# Designing a minibinder for a YokE-like PH domain

The target is the YokE-like PH domain-containing protein of Alkalihalobacillus trypoxylicola.

Target sequence: MLPIVKQKCVEIRQEIHWTEKRIIESSFHIILDKKQLLIKDEKIPISKILDISYRIDQKQSSIGYLYLHTIHGVRTFHIREDPTYFIEIFKKIRSETEQYG

Starting binder: NNNIPIPKKPPSPEVQALFEELLDKIEELKAQGVGKGRRLSKKERRELARIVLRILKEDPEDKAYHKEMARRLMRHKGIDYDEVMAVVDELQ

Here is the predicted structure of the unmutated complex.
Amino acid sequence: MLPIVKQKCVEIRQEIHWTEKRIIESSFHIILDKKQLLIKDEKIPISKILDISYRIDQKQSSIGYLYLHTIHGVRTFHIREDPTYFIEIFKKIRSETEQYG
Amino acid sequence: NNNIPIPKKPPSPEVQALFEELLDKIEELKAQGVGKGRRLSKKERRELARIVLRILKEDPEDKAYHKEMARRLMRHKGIDYDEVMAVVDELQ
């Protein structure tokens, strides 16, 4: 039995206040189980997710990127936490469900 | 885990519909036993390859990306994608 896993994602907004840019950061989790990936109120079945990839800058506490490759296109998320366990579980879920068929 | 190239543009509605068609065909073949000891027939390989070829023709700018995504879809579904992609390469 594979666990339910979460990946913390961040949202970055810029607000123009007079002549100053202000950066506002908030967060949410995307939640993965054997049936689907939940993104806030959106559900994407595992069968429509082709792969998950990422890019992190290892030099600094910078924002990395998580790429969700779906049959309808690429979804991009900003991340600050290492997604490799999340991706590992995705691959195991995919392998388990497709192996039995 | 591999670095997957990022496509240059979002897929058109036509490309999205073709990927849905590919997925639907794969699920149909799996329901008929493909991937559970039954191999793809020559006709079935050609049918899948034609859908992939339509995807590649519809968006040639991101051809390499879509080819990789089609391969991964088939691989994850237990389809012998090497046989299908060989037909795709032959017909290009």
């Amino acid at each position: 039995m594979l666990p339910i896993v979460k990946q913390k994602c961040v949202e970055i907004r810029q607000e123009i206040h007079w002549t100053e840019k202000r950066i506002i950061e908030s967060s949410f989790h995307i939640i993965l189980d054997k049936k689907q990936l939940l993104i806030k109120d959106e559900k994407i079945p595992i069968s429509k997710i082709l792969d998950i990839s990422y890019r992190i800058d290892q030099k600094q506490s910078s924002i990395g990127y998580l790429y969700l490759h779906t049959i309808h296109g690429v979804r991009t998320f900003h991340i600050r936490e290492d997604p490799t366990y999340f991706i590992e579980i995705f691959k195991k879920i995919r392998s388990e469900t497709e192996q039995y068929g | 885990n591999n670095n997957i190239p990022i496509p240059k543009k979002p897929p058109s509605p036509e490309v999205q519909a073709l990927f849905e068609e590919l997925l639907d065909k794969i699920e149909e073949l799996k329901a008929q036993g493909v991937g559970k000891g039954r191999r793809l027939s020559k006709k079935e390989r050609r049918e899948l390859a034609r859908i992939v070829l339509r995807i590649l023709k519809e968006d040639p700018e991101d051809k390499a990306y879509h080819k990789e995504m089609a391969r991964r879809l088939m691989r994850h579904k237990g389809i012998d994608y090497d046989e299908v992609m060989a037909v795709v390469d032959e017909l290009q």

All structures and effects reported here come from computer predictions, not measurements.

## Round 1

In binder helix 3, His76 hydrogen-bonds to target Arg94 and the Leu50 backbone, while Lys77 forms a salt bridge with target Glu98. Does changing histidine 76 to leucine and lysine 77 to glutamine improve binding?

Prediction: No, it makes binding worse. Leu76 rests against target Ser47 and Arg94, and Gln77 only grazes Ser47. Losing the polar links probably hurts.

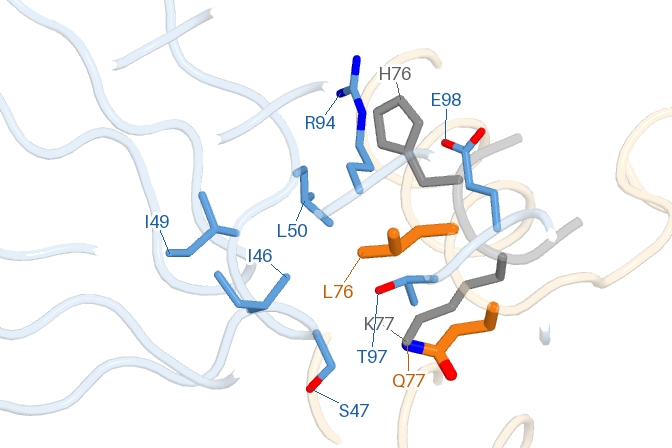
Histidine 76 to leucine and lysine 77 to glutamine near target Leu50, Arg94 and Glu98, with old side chains gray, new ones orange and target residues blue. Here and below, any dashes link polar atoms that lie close in one sampled model; the discussion ignores those that don't recur across predictions.

## Round 2

Binder Lys36, in a loop, touches the target's terminal Gly101. How would lysine 36 to isoleucine change the interaction?

Prediction: It would weaken it. Ile36 finds no lasting contact, and binder Lys30 and Lys77 lose their salt bridges to target Glu98. This acidic tail may prefer a positive neighbor.

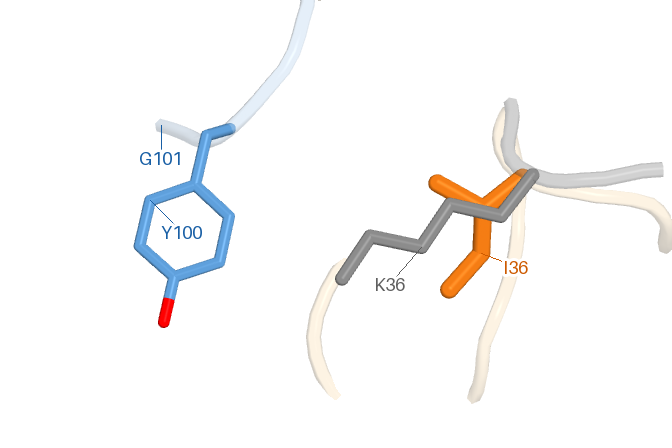
Lysine 36 to isoleucine near target Tyr100 and Gly101.

## Round 3

Lys30, in binder helix 1, pairs with target Glu98 and touches Gly101. Is lysine 30 to arginine, together with histidine 76 to leucine and lysine 77 to glutamine, bad news for binding?

Prediction: Yes, binding suffers. Leu76 meets target Arg94 and Glu98, but neither Arg30 nor Gln77 holds Glu98, a plausible cost.

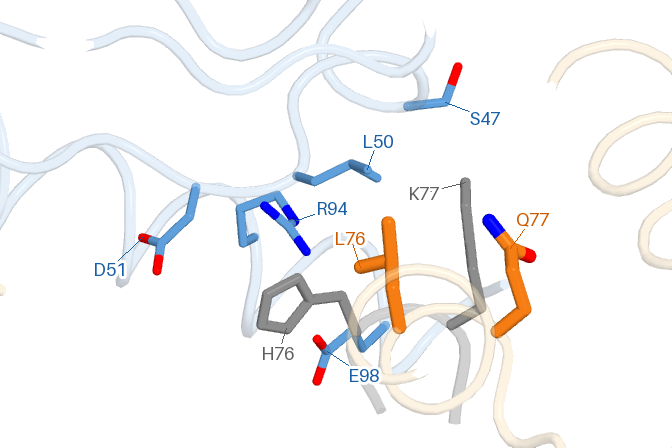
Histidine 76 to leucine and lysine 77 to glutamine near target Arg94 and Glu98.

## Round 4

Do lysine 30 to arginine and lysine 77 to glutamine, replacing both partners of target Glu98 but keeping binder His76, improve binding?

Prediction: No, binding worsens. Both new residues merely brush Glu98, apparently giving up salt bridges for nothing in return.

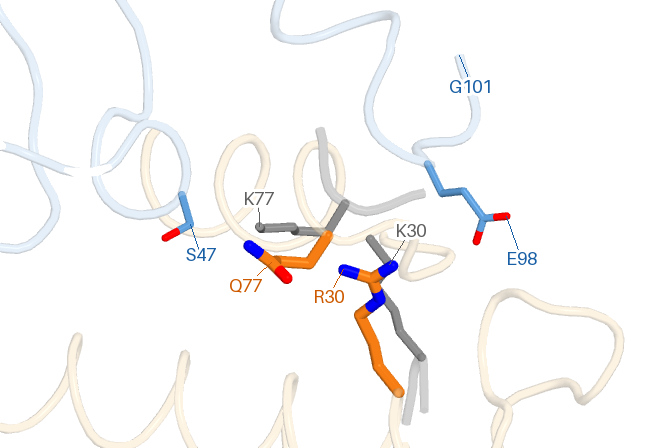
Lysine 30 to arginine and lysine 77 to glutamine near target Ser47 and Glu98.

## Round 5

Binder loop residue Pro11 touches target Gly73. In helix 1, Phe19 contacts target Ile71, and Glu20 engages Lys48, Ile71 and His72. How would proline 11 to alanine, phenylalanine 19 to valine and glutamate 20 to aspartate change the interaction?

Prediction: They would weaken it greatly. No reliable binding arrangement emerges. The smaller side chains may all fall short of their partners.

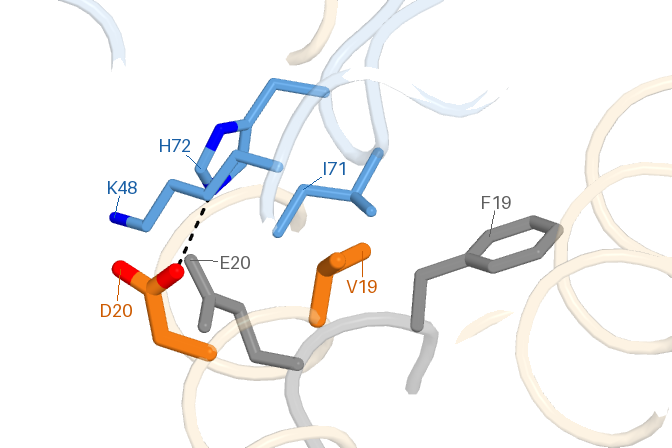
Glutamate 20 to aspartate and phenylalanine 19 to valine near target Lys48, Ile71 and His72.

## Round 6

Binder Phe19 lies against target Ile71. Is phenylalanine 19 to tryptophan bad news for binding?

Prediction: No, good news: binding rises. Trp19 reaches target Leu50 as well as Ile71, so its larger ring probably covers more of this hydrophobic patch. This becomes the best design so far.

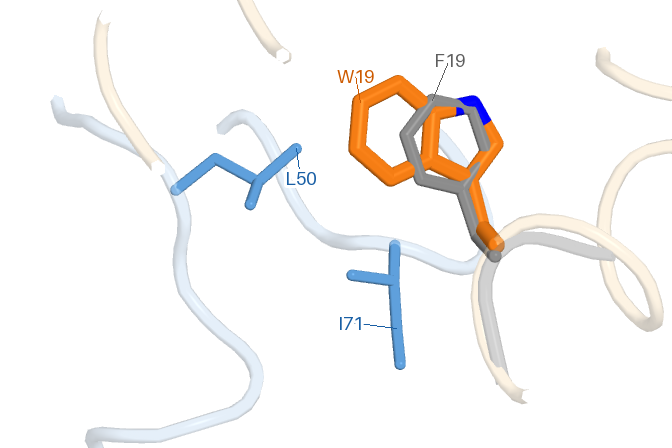
Phenylalanine 19 to tryptophan near target Leu50 and Ile71.

## Round 7

Ile4, in the binder's opening loop, contacts target Asp51, Ser53 and His69. Binder Tyr65, in helix 3, hydrogen-bonds to His69, and Glu20 pairs with target Lys48. Do isoleucine 4 to alanine, glutamate 20 to aspartate and tyrosine 65 to leucine improve binding?

Prediction: No, they make it far worse. The model cannot place the binder with confidence, and the mutations' separate effects are unresolved.

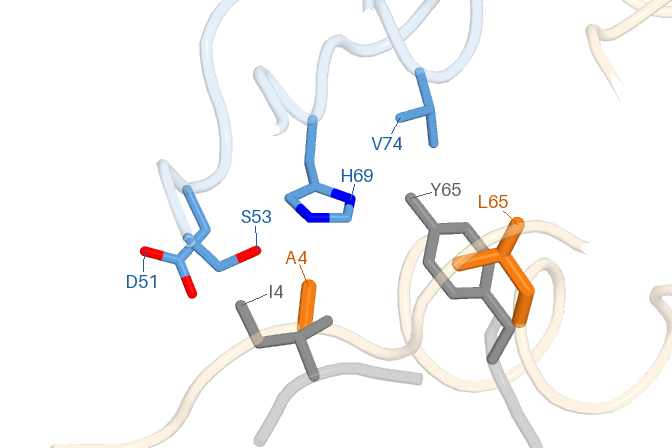
Isoleucine 4 to alanine and tyrosine 65 to leucine near target Asp51, Ser53 and His69.

## Round 8

Binder Glu20 forms a salt bridge with target Lys48 and a hydrogen bond with His72. How would glutamate 20 to glutamine change the interaction?

Prediction: It would weaken it. Gln20 hydrogen-bonds to Lys48 and still touches target Ile71, but loses His72. With size preserved, the missing negative charge is the likely cause.

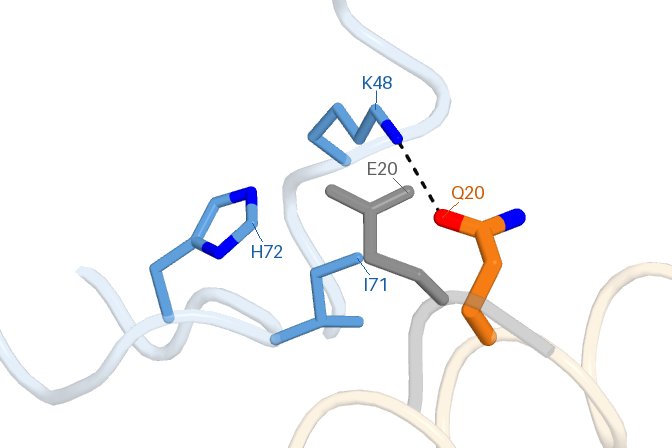
Glutamate 20 to glutamine near target Lys48, Ile71 and His72.

## Round 9

Binder Lys30 and Lys77 both pair with target Glu98. Are lysine 30 to tyrosine and lysine 77 to histidine bad news for binding?

Prediction: Yes, binding suffers badly. The complex has no dependable arrangement. Largely uncharged rings may suit the acidic tail poorly.

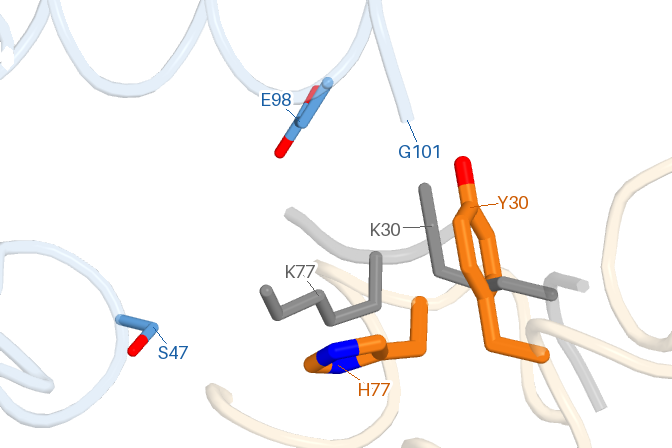
Lysine 30 to tyrosine and lysine 77 to histidine near target Glu98.

## Round 10

Binder loop residue Lys9 has no lasting target contact, while His76 hydrogen-bonds to target Arg94. Do lysine 9 to serine and histidine 76 to leucine improve binding?

Prediction: Yes, and both carry forward. Ser9 also stays clear, while Leu76 lies against target Arg94 and Glu98, perhaps along their nonpolar stems. Unlike rounds 1 and 3, this design has Trp19 and keeps Lys77. Neither mutation can claim the gain alone.

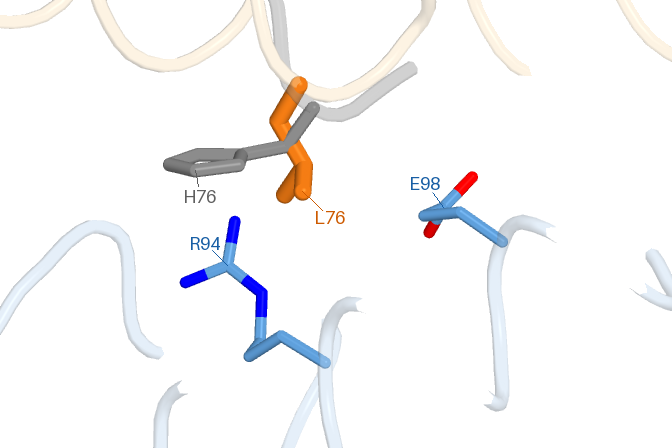
Histidine 76 to leucine near target Arg94 and Glu98.

## Round 11

Binder Lys30 holds target Glu98 by side chain and backbone, while binder Asp62 makes no regular contact. How would lysine 30 to arginine and aspartate 62 to asparagine change the interaction?

Prediction: They likely wouldn't change it. Arg30 reproduces the lysine's links and Asn62 stays off the target. Neither is kept.

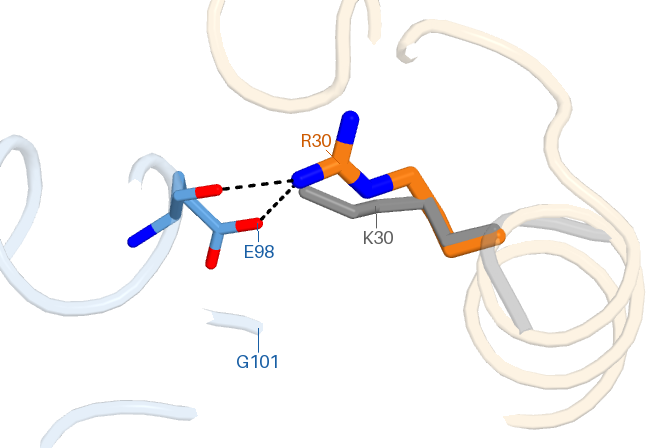
Lysine 30 to arginine near target Glu98 and Gly101.

## Round 12

Binder loop residue Pro7 rests on target Val74, and Leu73, in helix 3, on target Leu50. Are proline 7 to valine and leucine 73 to glycine bad news for binding?

Prediction: Yes, binding drops sharply. Val7 hardly reaches Val74, Gly73 loses contact, and binder Ile4 and Ile6 shed contacts too. Both mutations may loosen the binder's backbone.

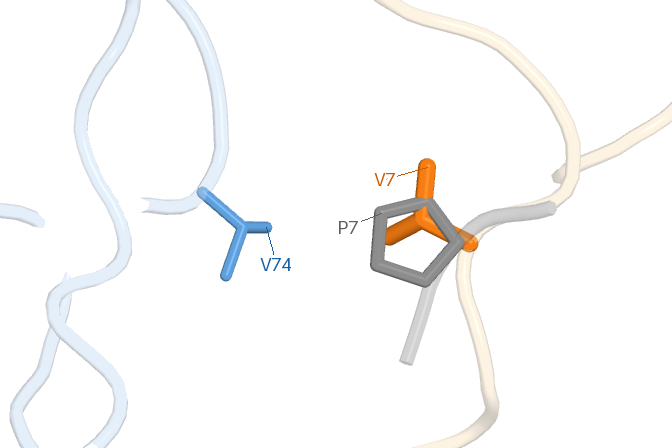
Proline 7 to valine near target Val74.

## Round 13

Binder Ile4 contacts target Asp51, Ser53 and His69, Pro5 grazes His69, and Gln16, in helix 1, touches target His72. Do isoleucine 4 to asparagine, proline 5 to leucine and glutamine 16 to tyrosine improve binding?

Prediction: No, it becomes far worse. Asn4 hydrogen-bonds to target Ser53 and the Tyr54 backbone, while Leu5 and Tyr16 keep their predecessors' contacts. However, binder Trp19 leaves target Leu50 and Glu20 leaves Ile71, which may outweigh the new bonds.

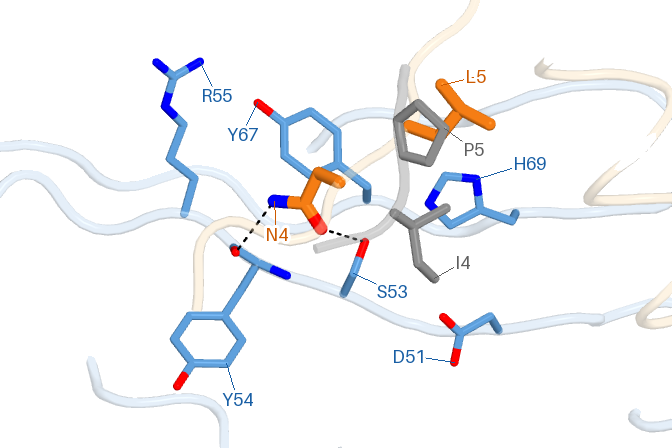
Isoleucine 4 to asparagine and proline 5 to leucine near target Ser53, Tyr54 and His69.

## Round 14

Binder Leu73 touches target Leu50, and Leu76 meets target Arg94 and Glu98. How would leucine 73 to lysine and leucine 76 to tryptophan change the interaction?

Prediction: They would weaken it severely. Trp76 contacts target Asp51, Phe90 and Arg94, but Lys73 brings positive charge close to Arg94. Repulsion, added bulk or both could be responsible.

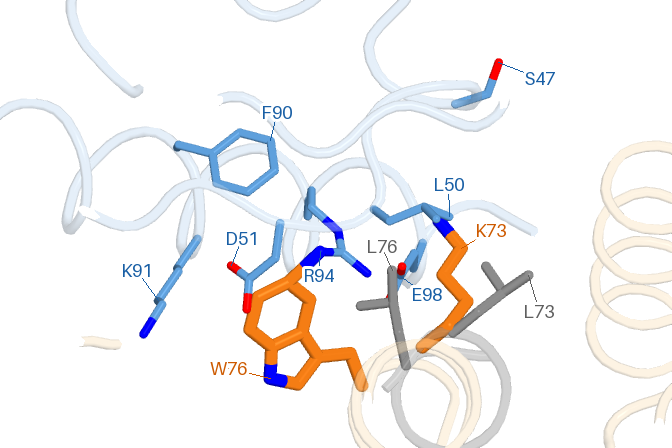
Leucine 76 to tryptophan and leucine 73 to lysine near target Leu50, Phe90 and Arg94.

## Round 15

Binder Ile4 lies across target Asp51, Ser53 and His69, while Lys30 and Lys77 hold Glu98. Are isoleucine 4 to proline, lysine 30 to arginine and lysine 77 to glutamine bad news for binding?

Prediction: No, binding rises, and all three are kept. Pro4 retains only Ser53. Arg30 pairs with target Glu96 and hydrogen-bonds to the Ser95 backbone, while Gln77 bonds to the Arg94 backbone. Binder Leu23 also gains target Leu50 and Ile71. The mutations at 30 and 77 fared worse in round 4, so their value seems to depend on the surrounding design.

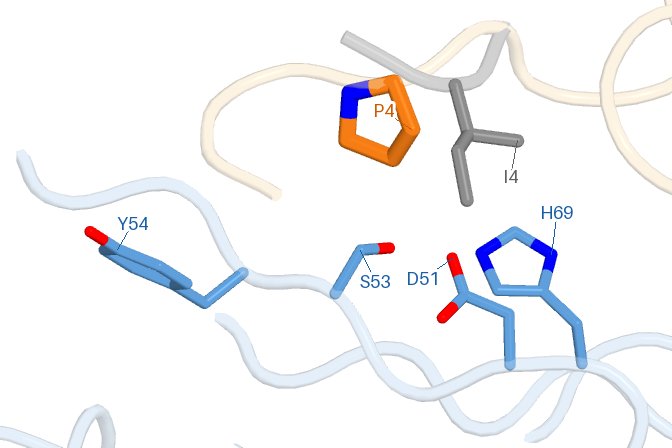
Isoleucine 4 to proline near target Asp51, Ser53 and His69.

## Round 16

Binder Tyr65 leans on target His69 and hydrogen-bonds to it. Does tyrosine 65 to leucine improve binding?

Prediction: No, it makes binding far worse. This mutation alone leaves no trustworthy arrangement. Leucine lacks both ring and hydroxyl, suggesting that Tyr65 anchors the interface.

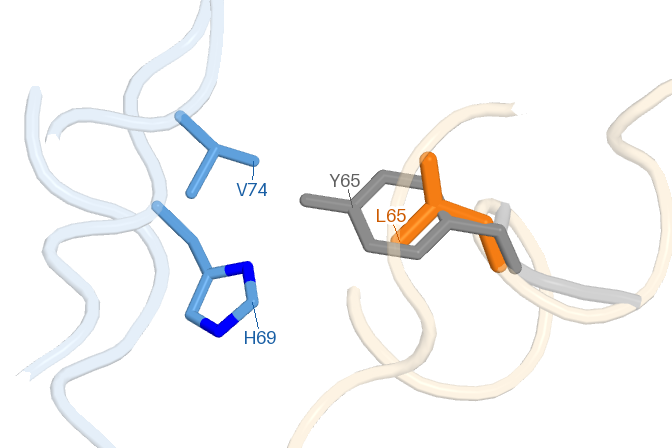
Tyrosine 65 to leucine near target His69 and Val74, with the variant overlaid on the earlier design's pose.

## Round 17

Binder Lys36 now just brushes target Glu96. How would lysine 36 to arginine change the interaction?

Prediction: It likely wouldn't change it, and lysine stays. Arg36 forms a salt bridge with Glu96, but the new contact brings no clear benefit.

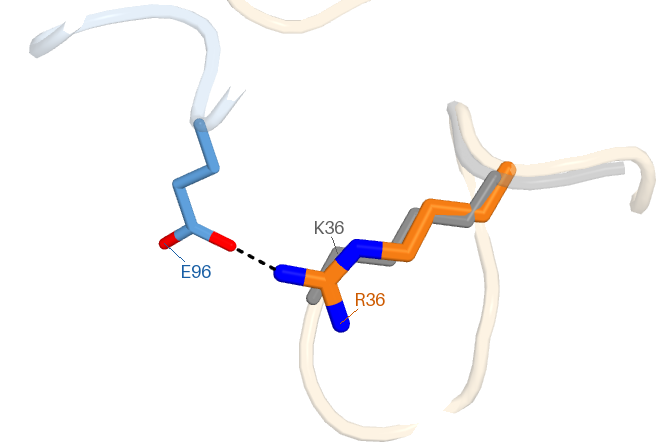
Lysine 36 to arginine near target Glu96.

## Round 18

Binder Leu76 contacts target Lys91 and Arg94, and Gln77 bonds to the Arg94 backbone. Is reverting leucine 76 to histidine and glutamine 77 to lysine bad news for binding?

Prediction: Yes, binding suffers. His76 keeps only Lys91, and Lys77 sits near Arg94, where like charges probably repel.

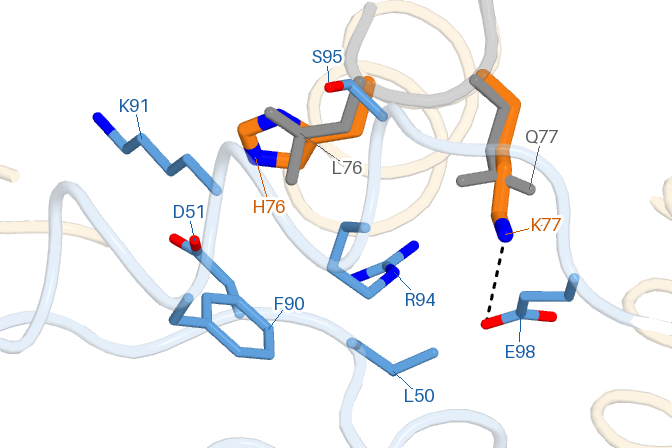
Leucine 76 to histidine and glutamine 77 to lysine near target Lys91 and Arg94.

## What the predictions favor

The best design comes from round 15 and is predicted to bind far better than the start. It carries Pro4, Ser9, Trp19, Arg30, Leu76 and Gln77.

Final binder: NNNPPIPKSPPSPEVQALWEELLDKIEELRAQGVGKGRRLSKKERRELARIVLRILKEDPEDKAYHKEMARRLMRLQGIDYDEVMAVVDELQ

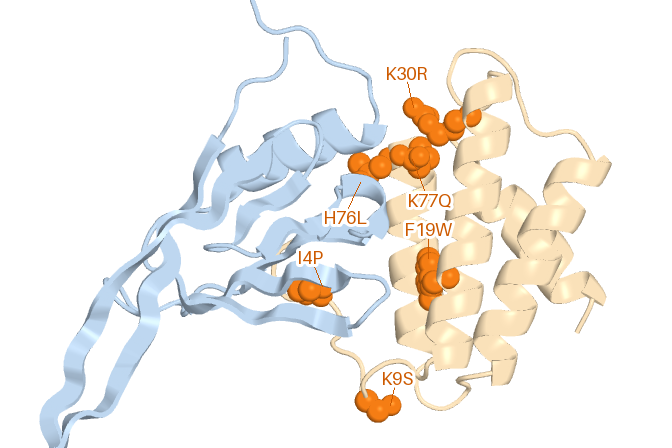
The final complex, with the target pale blue, the binder pale orange and side chains that differ from the start as orange spheres.

The predictions favor hydrophobic cover for target Leu50 and Ile71, supplied by binder Trp19 with Leu23 and Met69 nearby. Single mutations also support tyrosine at binder position 65, facing target His69, and glutamate at 20, facing target Lys48.

Around this core, binder Pro4, Ile6 and Pro7 rest on target Ser53, Tyr67 and Val74, and binder Arg72 pairs with target Asp51. The target's acidic tail appears to favor positive residues at binder positions 30 and 36, while the final arrangement favors uncharged Leu76 and Gln77 beside target Arg94.

The predictions argue against removing the charge at binder position 20, replacing Tyr65 with leucine or placing isoleucine at 36. More tentatively, since these changes come in groups, they disfavor shrinking positions 19 and 20, glycine at 73 and positive charge close to target Arg94.